# Minibinder variants against a bacterial glutathione S-transferase family protein

The target is a bacterial glutathione S-transferase family protein.

Target sequence: MTENIILWGATTGRAMRAHWVLQEFSLPYETKPIGPRTGETQTAEYLAINPKGKVPTLQHGDLILTESVAILGYVTQNFDTPPDFFVPYDRYGKARLDEWSAFIAMELDAHSLYTMRRHGDLHKIYGRAPMAVDSAKEYFLKQFNAVIPGVLESQPYLMGDVLSSADILLLTCIDWALSYKIELSPLALGYQQRLHARKAYQDAYRLCYLTD

Starting binder sequence: SNSENDTDDQQFAKGMIMVFLQSLVEAIKQLMAKIENSGMDEGMKQLALKLLAAALEEAKKLLKVAEKNGNVDEKKLEDVIDAYFFAADKLAQ

All structures and binding effects reported here are computed predictions, not measurements.

## 1. V19D

Predicted binding is severely impaired in the V19D mutant. In helix 1 of the binder, V19 rests against target D175, L178 and S179, whereas the mutant cannot be placed reliably. Aspartate probably pays for burying a charge beside the like-charged D175. The starting design remains the template, the best design so far and the basis for the next mutant.

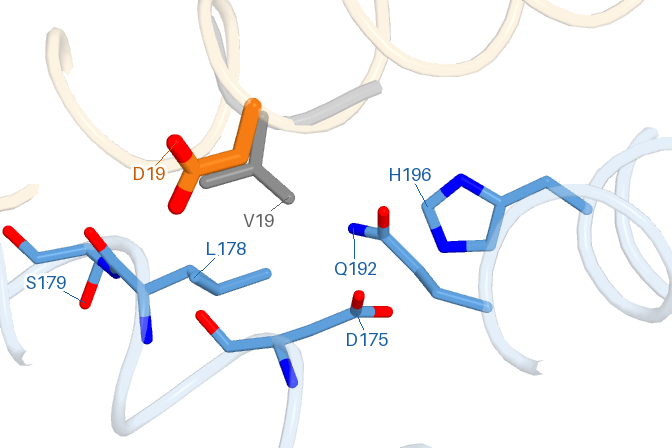
V19D overlaid on the template's pose, with the old side chain gray, the new one orange and target residues, including D175, L178 and S179, blue. In every panel, a dashed line is a polar contact in that particular model; the text follows the consensus of the predictions, so the two can differ.

## 2. F12M

F12M yields a weaker predicted binder and is not kept. The binder's F12 ring touches target T11, T12, W176 and Y209, while methionine retains only W176. Binder D9 also loses its packing against target G35 and P36, suggesting that this end of helix 1 sits less snugly, with no new contact to compensate.

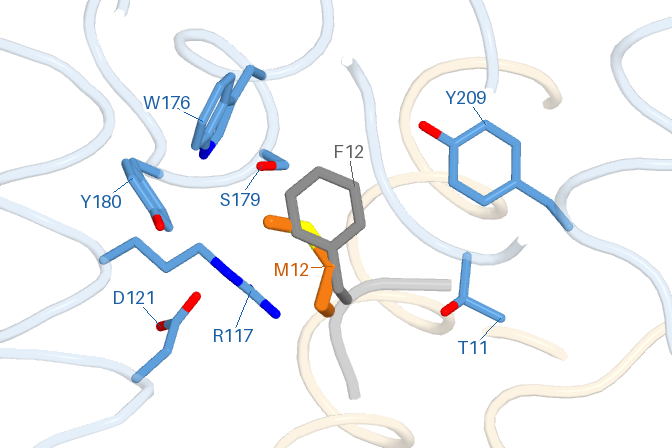
F12M amid target T11, W176 and Y209.

## 3. D8N/V19F

With D8N/V19F, the modelled complex seems far more loosely bound, and the template stands. Binder D8 originally lies against target R37 and L122, and V19 against D175, L178 and S179; the mutant has no dependable pose. Phenylalanine may be too bulky for the valine's site, although its effect cannot be separated from that of D8N.

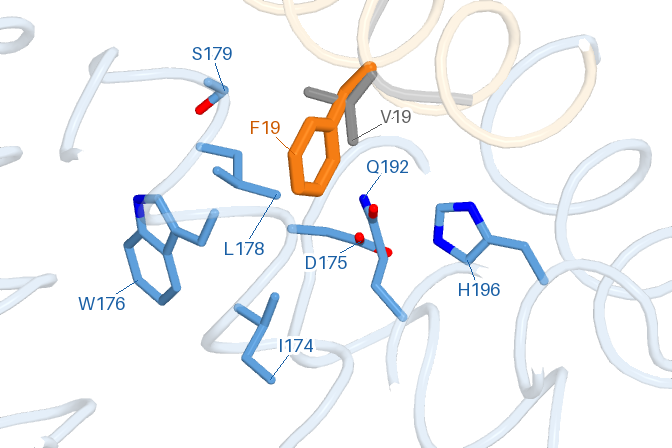
V19F overlaid on the template's pose, near target D175, L178 and S179.

## 4. D6M/F20Y

D6M/F20Y is expected to leave the binder holding the target less tightly, so neither edit is retained. Binder D6 only grazes target R37, and M6 has no lasting contact. Y20 keeps the packing of F20 against target Y201, Q202 and Y205 and adds a hydrogen bond to Q202. That bond may not repay the cost of stripping water from the hydroxyl, though D6M could also contribute.

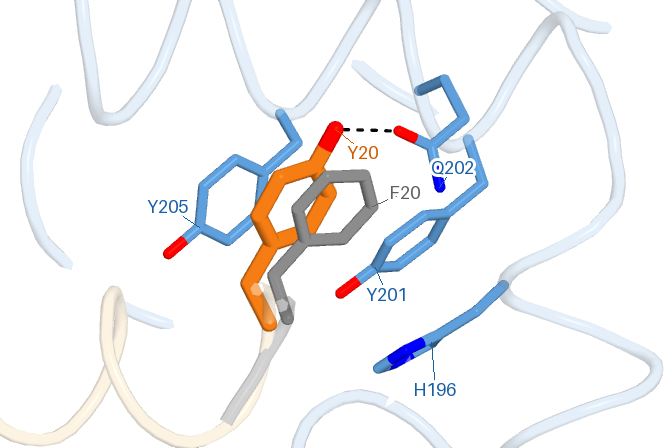
F20Y beside target Y201, Q202 and Y205.

## 5. V72L/F85S

In computed binding, the V72L/F85S mutant is greatly impaired and is set aside. In the template, binder V72 meets target L210, and F85 in helix 3 covers target A197, K199 and Q202. No reliable pose emerges for the mutant, so the contacts cannot show which edit is responsible.

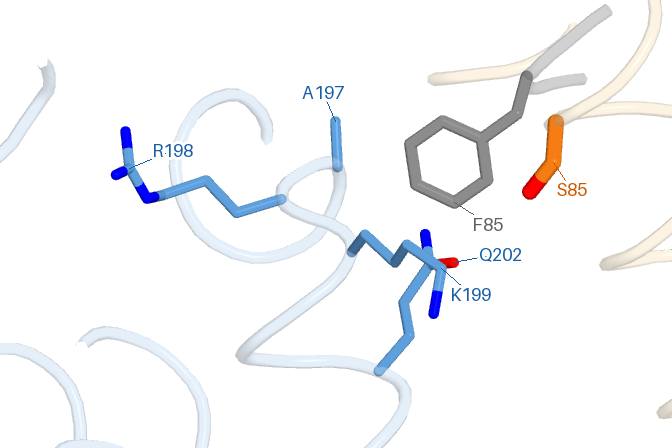
F85S near target A197, K199 and Q202.

## 6. M16K

M16K makes a much weaker binder in the prediction, leaving the template unchanged. Binder M16 sits against target D175 and Y209, but the mutant's placement is uncertain. Although lysine could in principle pair with D175, the site appears to suit an uncharged, hydrophobic chain better than a partly buried charge.

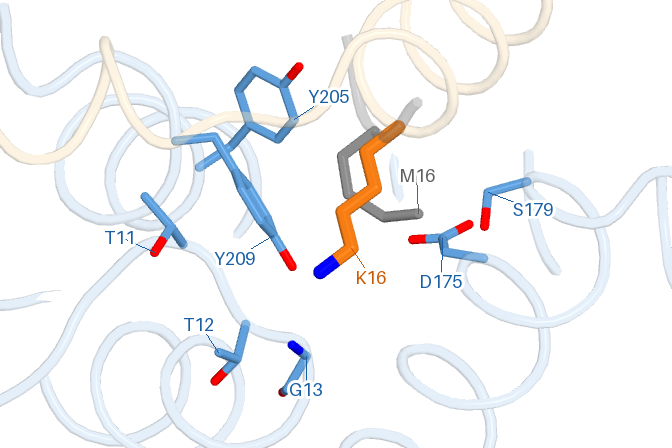
M16K overlaid on the template's pose, near target D175, Y205 and Y209.

## 7. Y84I

With Y84I, the predicted complex seems far more tightly bound, and this mutant becomes the template. Binder Y84 touches target A197, whereas I84 has no steady partner. The gains lie elsewhere: binder A13 meets target Y209, M16 meets target W176, and E74 forms a salt bridge with target R206. The benefit therefore looks indirect, perhaps reflecting how this particular sequence settles onto the target.

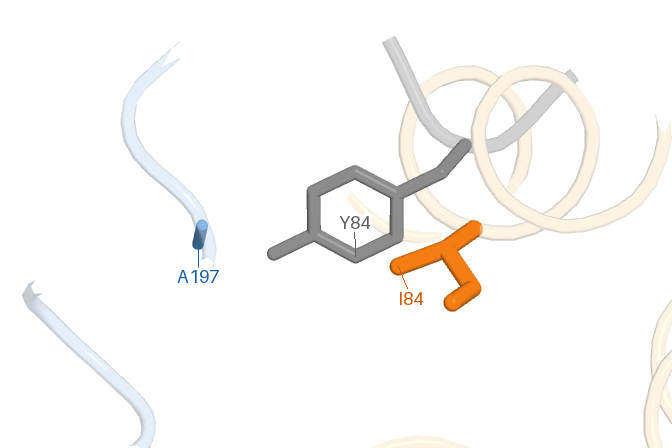
Y84I next to target A197.

## 8. F20H/E74N

F20H/E74N is predicted to loosen the binder's hold and is not carried forward. At binder position 20, histidine keeps target H196 and Y205, loses Y201 and trades packing against Q202 for a hydrogen bond. N74 gives up the salt bridge to target R206 and only brushes L210. Binder F85 gains contact with target A197 and K199, apparently too little to offset the more polar ring, the lost charge pair, or both.

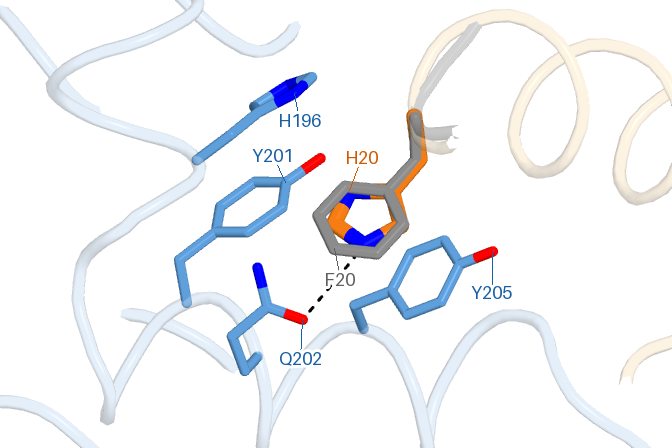
F20H among target H196, Y201, Q202 and Y205.

## 9. A27I/F85Q

Modelled binding is improved in the A27I/F85Q mutant, which becomes the template. Binder A27 has no stable contact, while the larger I27 reaches target Q193, H196 and A197. F85, by now only skimming target A197, gives way to a glutamine that hydrogen-bonds to Q202, D203 and R206.

The pose shifts: binder E26 and Q30 engage target Q193, and E78 pairs with target R206, while binder D8 and D9 lose contacts with the target's G35–R37 loop. Either the added packing or the new polar bonds could underlie the gain.

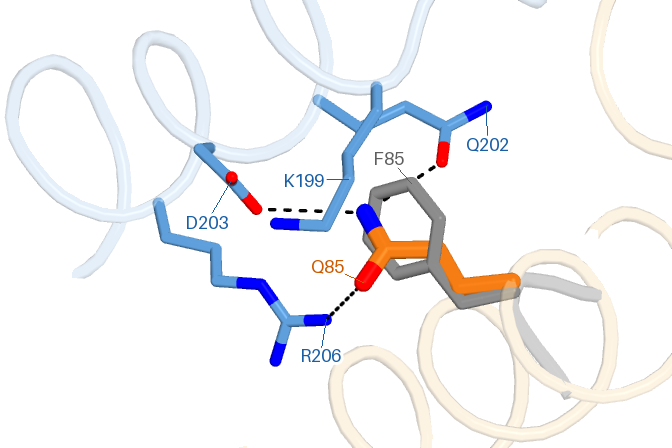
F85Q near target Q202, D203 and R206, with the previous binder superimposed on the new pose.

## 10. D8P

D8P gives an about equally good predicted binder and is not adopted. Binder D8 has only marginal contact with target D121, whereas P8 rests on R37 and L122, and binder D9 regains its hydrogen bond to the R37 backbone. Proline's cost to the helix may cancel these gains.

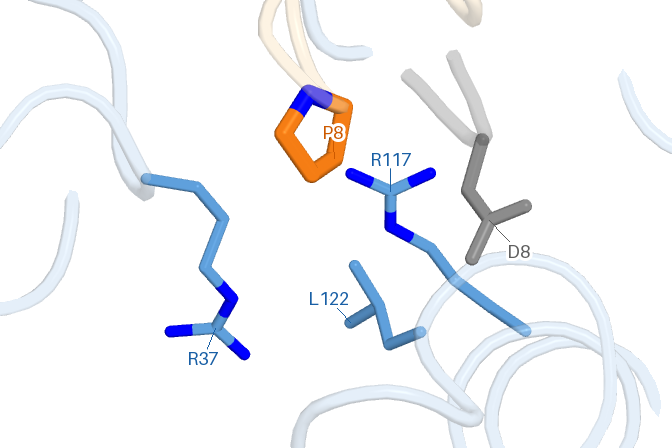
D8P near target R37, R117 and L122, with the previous binder superimposed on the new pose.

## 11. F20V/E74P

With F20V/E74P, the computed complex seems about as tightly bound, so the template stays. Binder F20 contacts target H196, Y201 and Y205, while V20 reaches only Y205. P74, like E74, lies against target L210. Elsewhere, binder F12 gains target D121 and binder E78 loses L210. A smaller nonpolar residue appears tolerable at position 20, at least in this pairing.

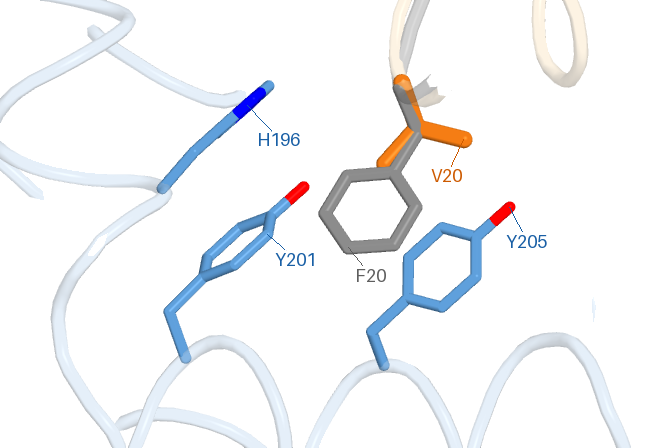
F20V beside target H196, Y201 and Y205.

## 12. E74K/D82A

E74K/D82A is expected to leave binding about as tight as before and is not kept. Binder K74 preserves the contact with target L210 and adds a salt bridge to D212. Meanwhile, target R206 loses its salt bridges to binder positions 82 and 78. The electrostatic gain and losses may roughly balance.

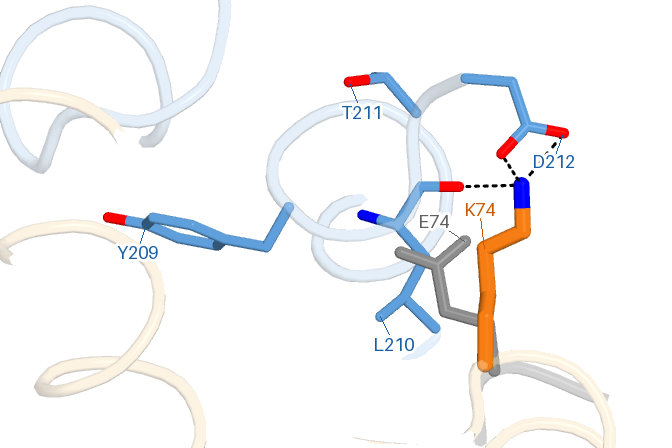
E74K near target L210 and D212.

## 13. E78R/I84Y

Predicted binding improves in the E78R/I84Y mutant, making it the new template. Binder I84 scarcely reaches target Q202, while the restored tyrosine lies against both A197 and Q202. Binder D8 and D9 also recover contacts with the target's G35–R37 loop.

R78 still touches target L210, but it replaces a salt bridge to R206 with a nearby like charge, and binder Q85 loses its bond to R206. The recovered contacts may outweigh these costs, although neither edit is isolated. Given mutant 7, the preferred residue at position 84 may depend on its neighbours and the pose.

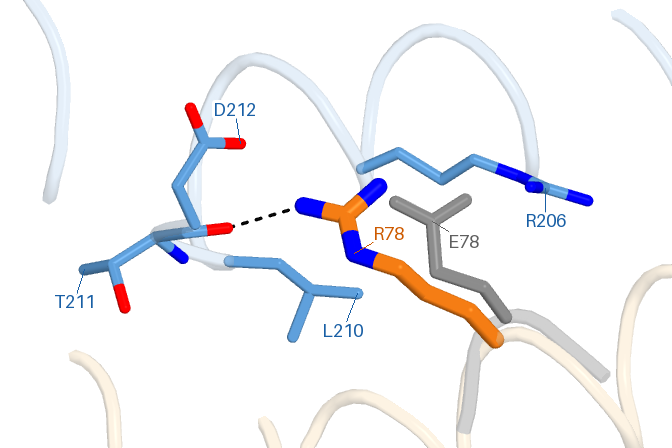
E78R near target R206 and L210.

## 14. E74I/Q85A

E74I/Q85A produces a binder of similar predicted strength, and the template is retained. Binder I74 keeps target L210 but lacks the hydrogen bonds of E74 to T211, and A85 lacks those of Q85 to target Q202 and D203. Binder R78 exchanges packing against L210 for a bond to its backbone. The lost bonds may be worth little because water competes for them.

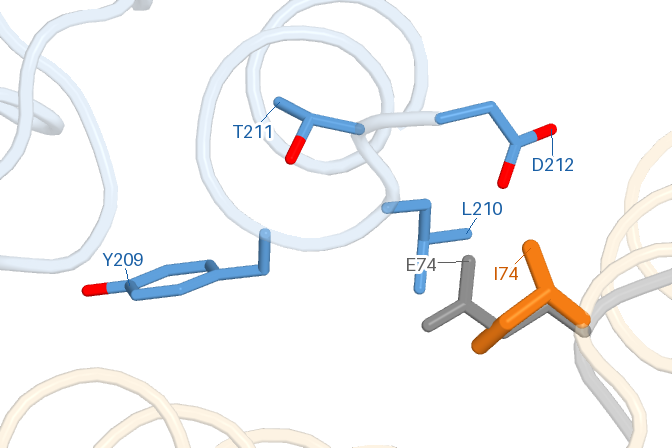
E74I beside target L210 and T211.

## 15. F12N/E74Q

With F12N/E74Q, the modelled complex seems about as firmly bound, and neither edit is adopted. Binder F12 contacts target T11, T12, G13, R117, W176 and Y209, whereas N12 only hydrogen-bonds to the T11 backbone. Q74 keeps target L210 and bonds to the backbone of T211 and D212.

Binder M16 gains target W176, Q85 regains target R206, and R78 no longer crowds that arginine. These changes may compensate for the missing ring, unlike in mutant 2.

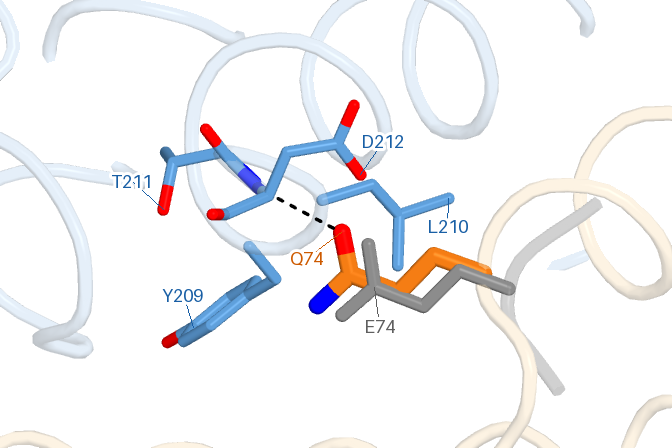
E74Q alongside target L210, T211 and D212.

## 16. F20M/E74K

F20M/E74K is predicted to leave the target held about as tightly, so the template stands. Binder M20 preserves the ring's contacts with target H196, Y201 and Y205 but not Q202. K74 keeps target L210 and the T211 backbone bond, trading the other bond to T211 for a salt bridge with D212. Methionine seems an adequate nonpolar substitute in this combination.

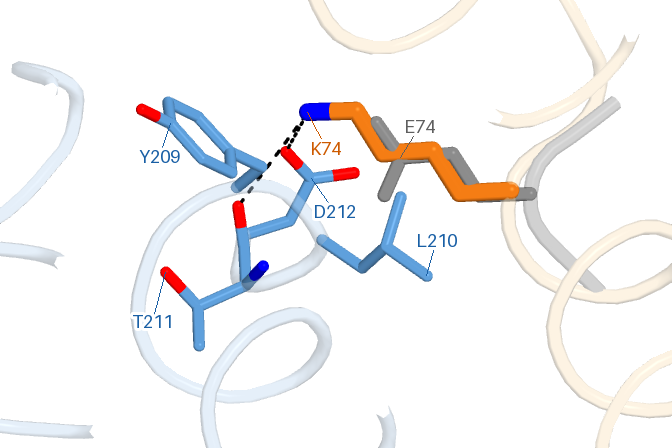
E74K with target Y209, L210, T211 and D212.

## Final design and target preferences

The best design is mutant 13, which is predicted to bind far better than the start. It carries A27I/E78R/F85Q, with position 84 returned to tyrosine.

Final binder sequence: SNSENDTDDQQFAKGMIMVFLQSLVEIIKQLMAKIENSGMDEGMKQLALKLLAAALEEAKKLLKVAEKNGNVDEKKLRDVIDAYQFAADKLAQ

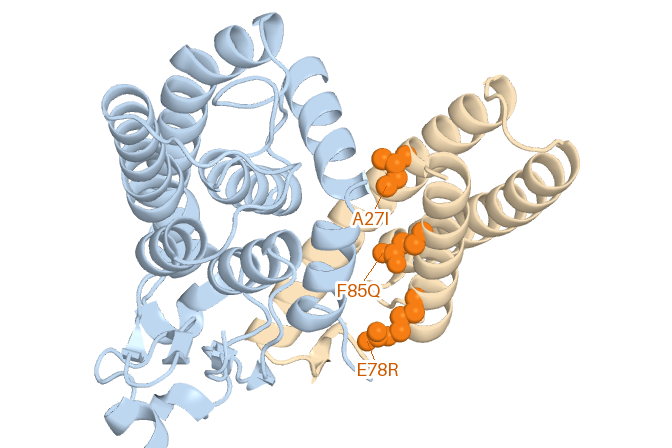
The final complex, with the target pale blue, the binder pale orange and side chains that differ from the start as orange spheres.

The predictions favor a largely nonpolar face on binder helix 1. They call for a compact hydrophobic residue at position 19 against target D175, L178 and S179, and an uncharged one at 16 against D175 and Y209. Position 20, facing target Y205, accepts phenylalanine, methionine or valine in the combinations tried. Phenylalanine at 12 is preferred to methionine, although asparagine is tolerated alongside E74Q.

Around this core, binder D8 and D9 meet the target's G35–R37 loop, and the pairing of hydrophobic I27 with polar Q85 is favored. Helix 3 is more context-dependent: position 74 accepts varied side chains that maintain contact with target L210, and position 84 shows no fixed preference.

The predictions argue most clearly against aspartate at 19 and lysine at 16. On the evidence of paired edits, they also disfavor a bulky ring at 19, polar rings at 20 and the V72L/F85S combination.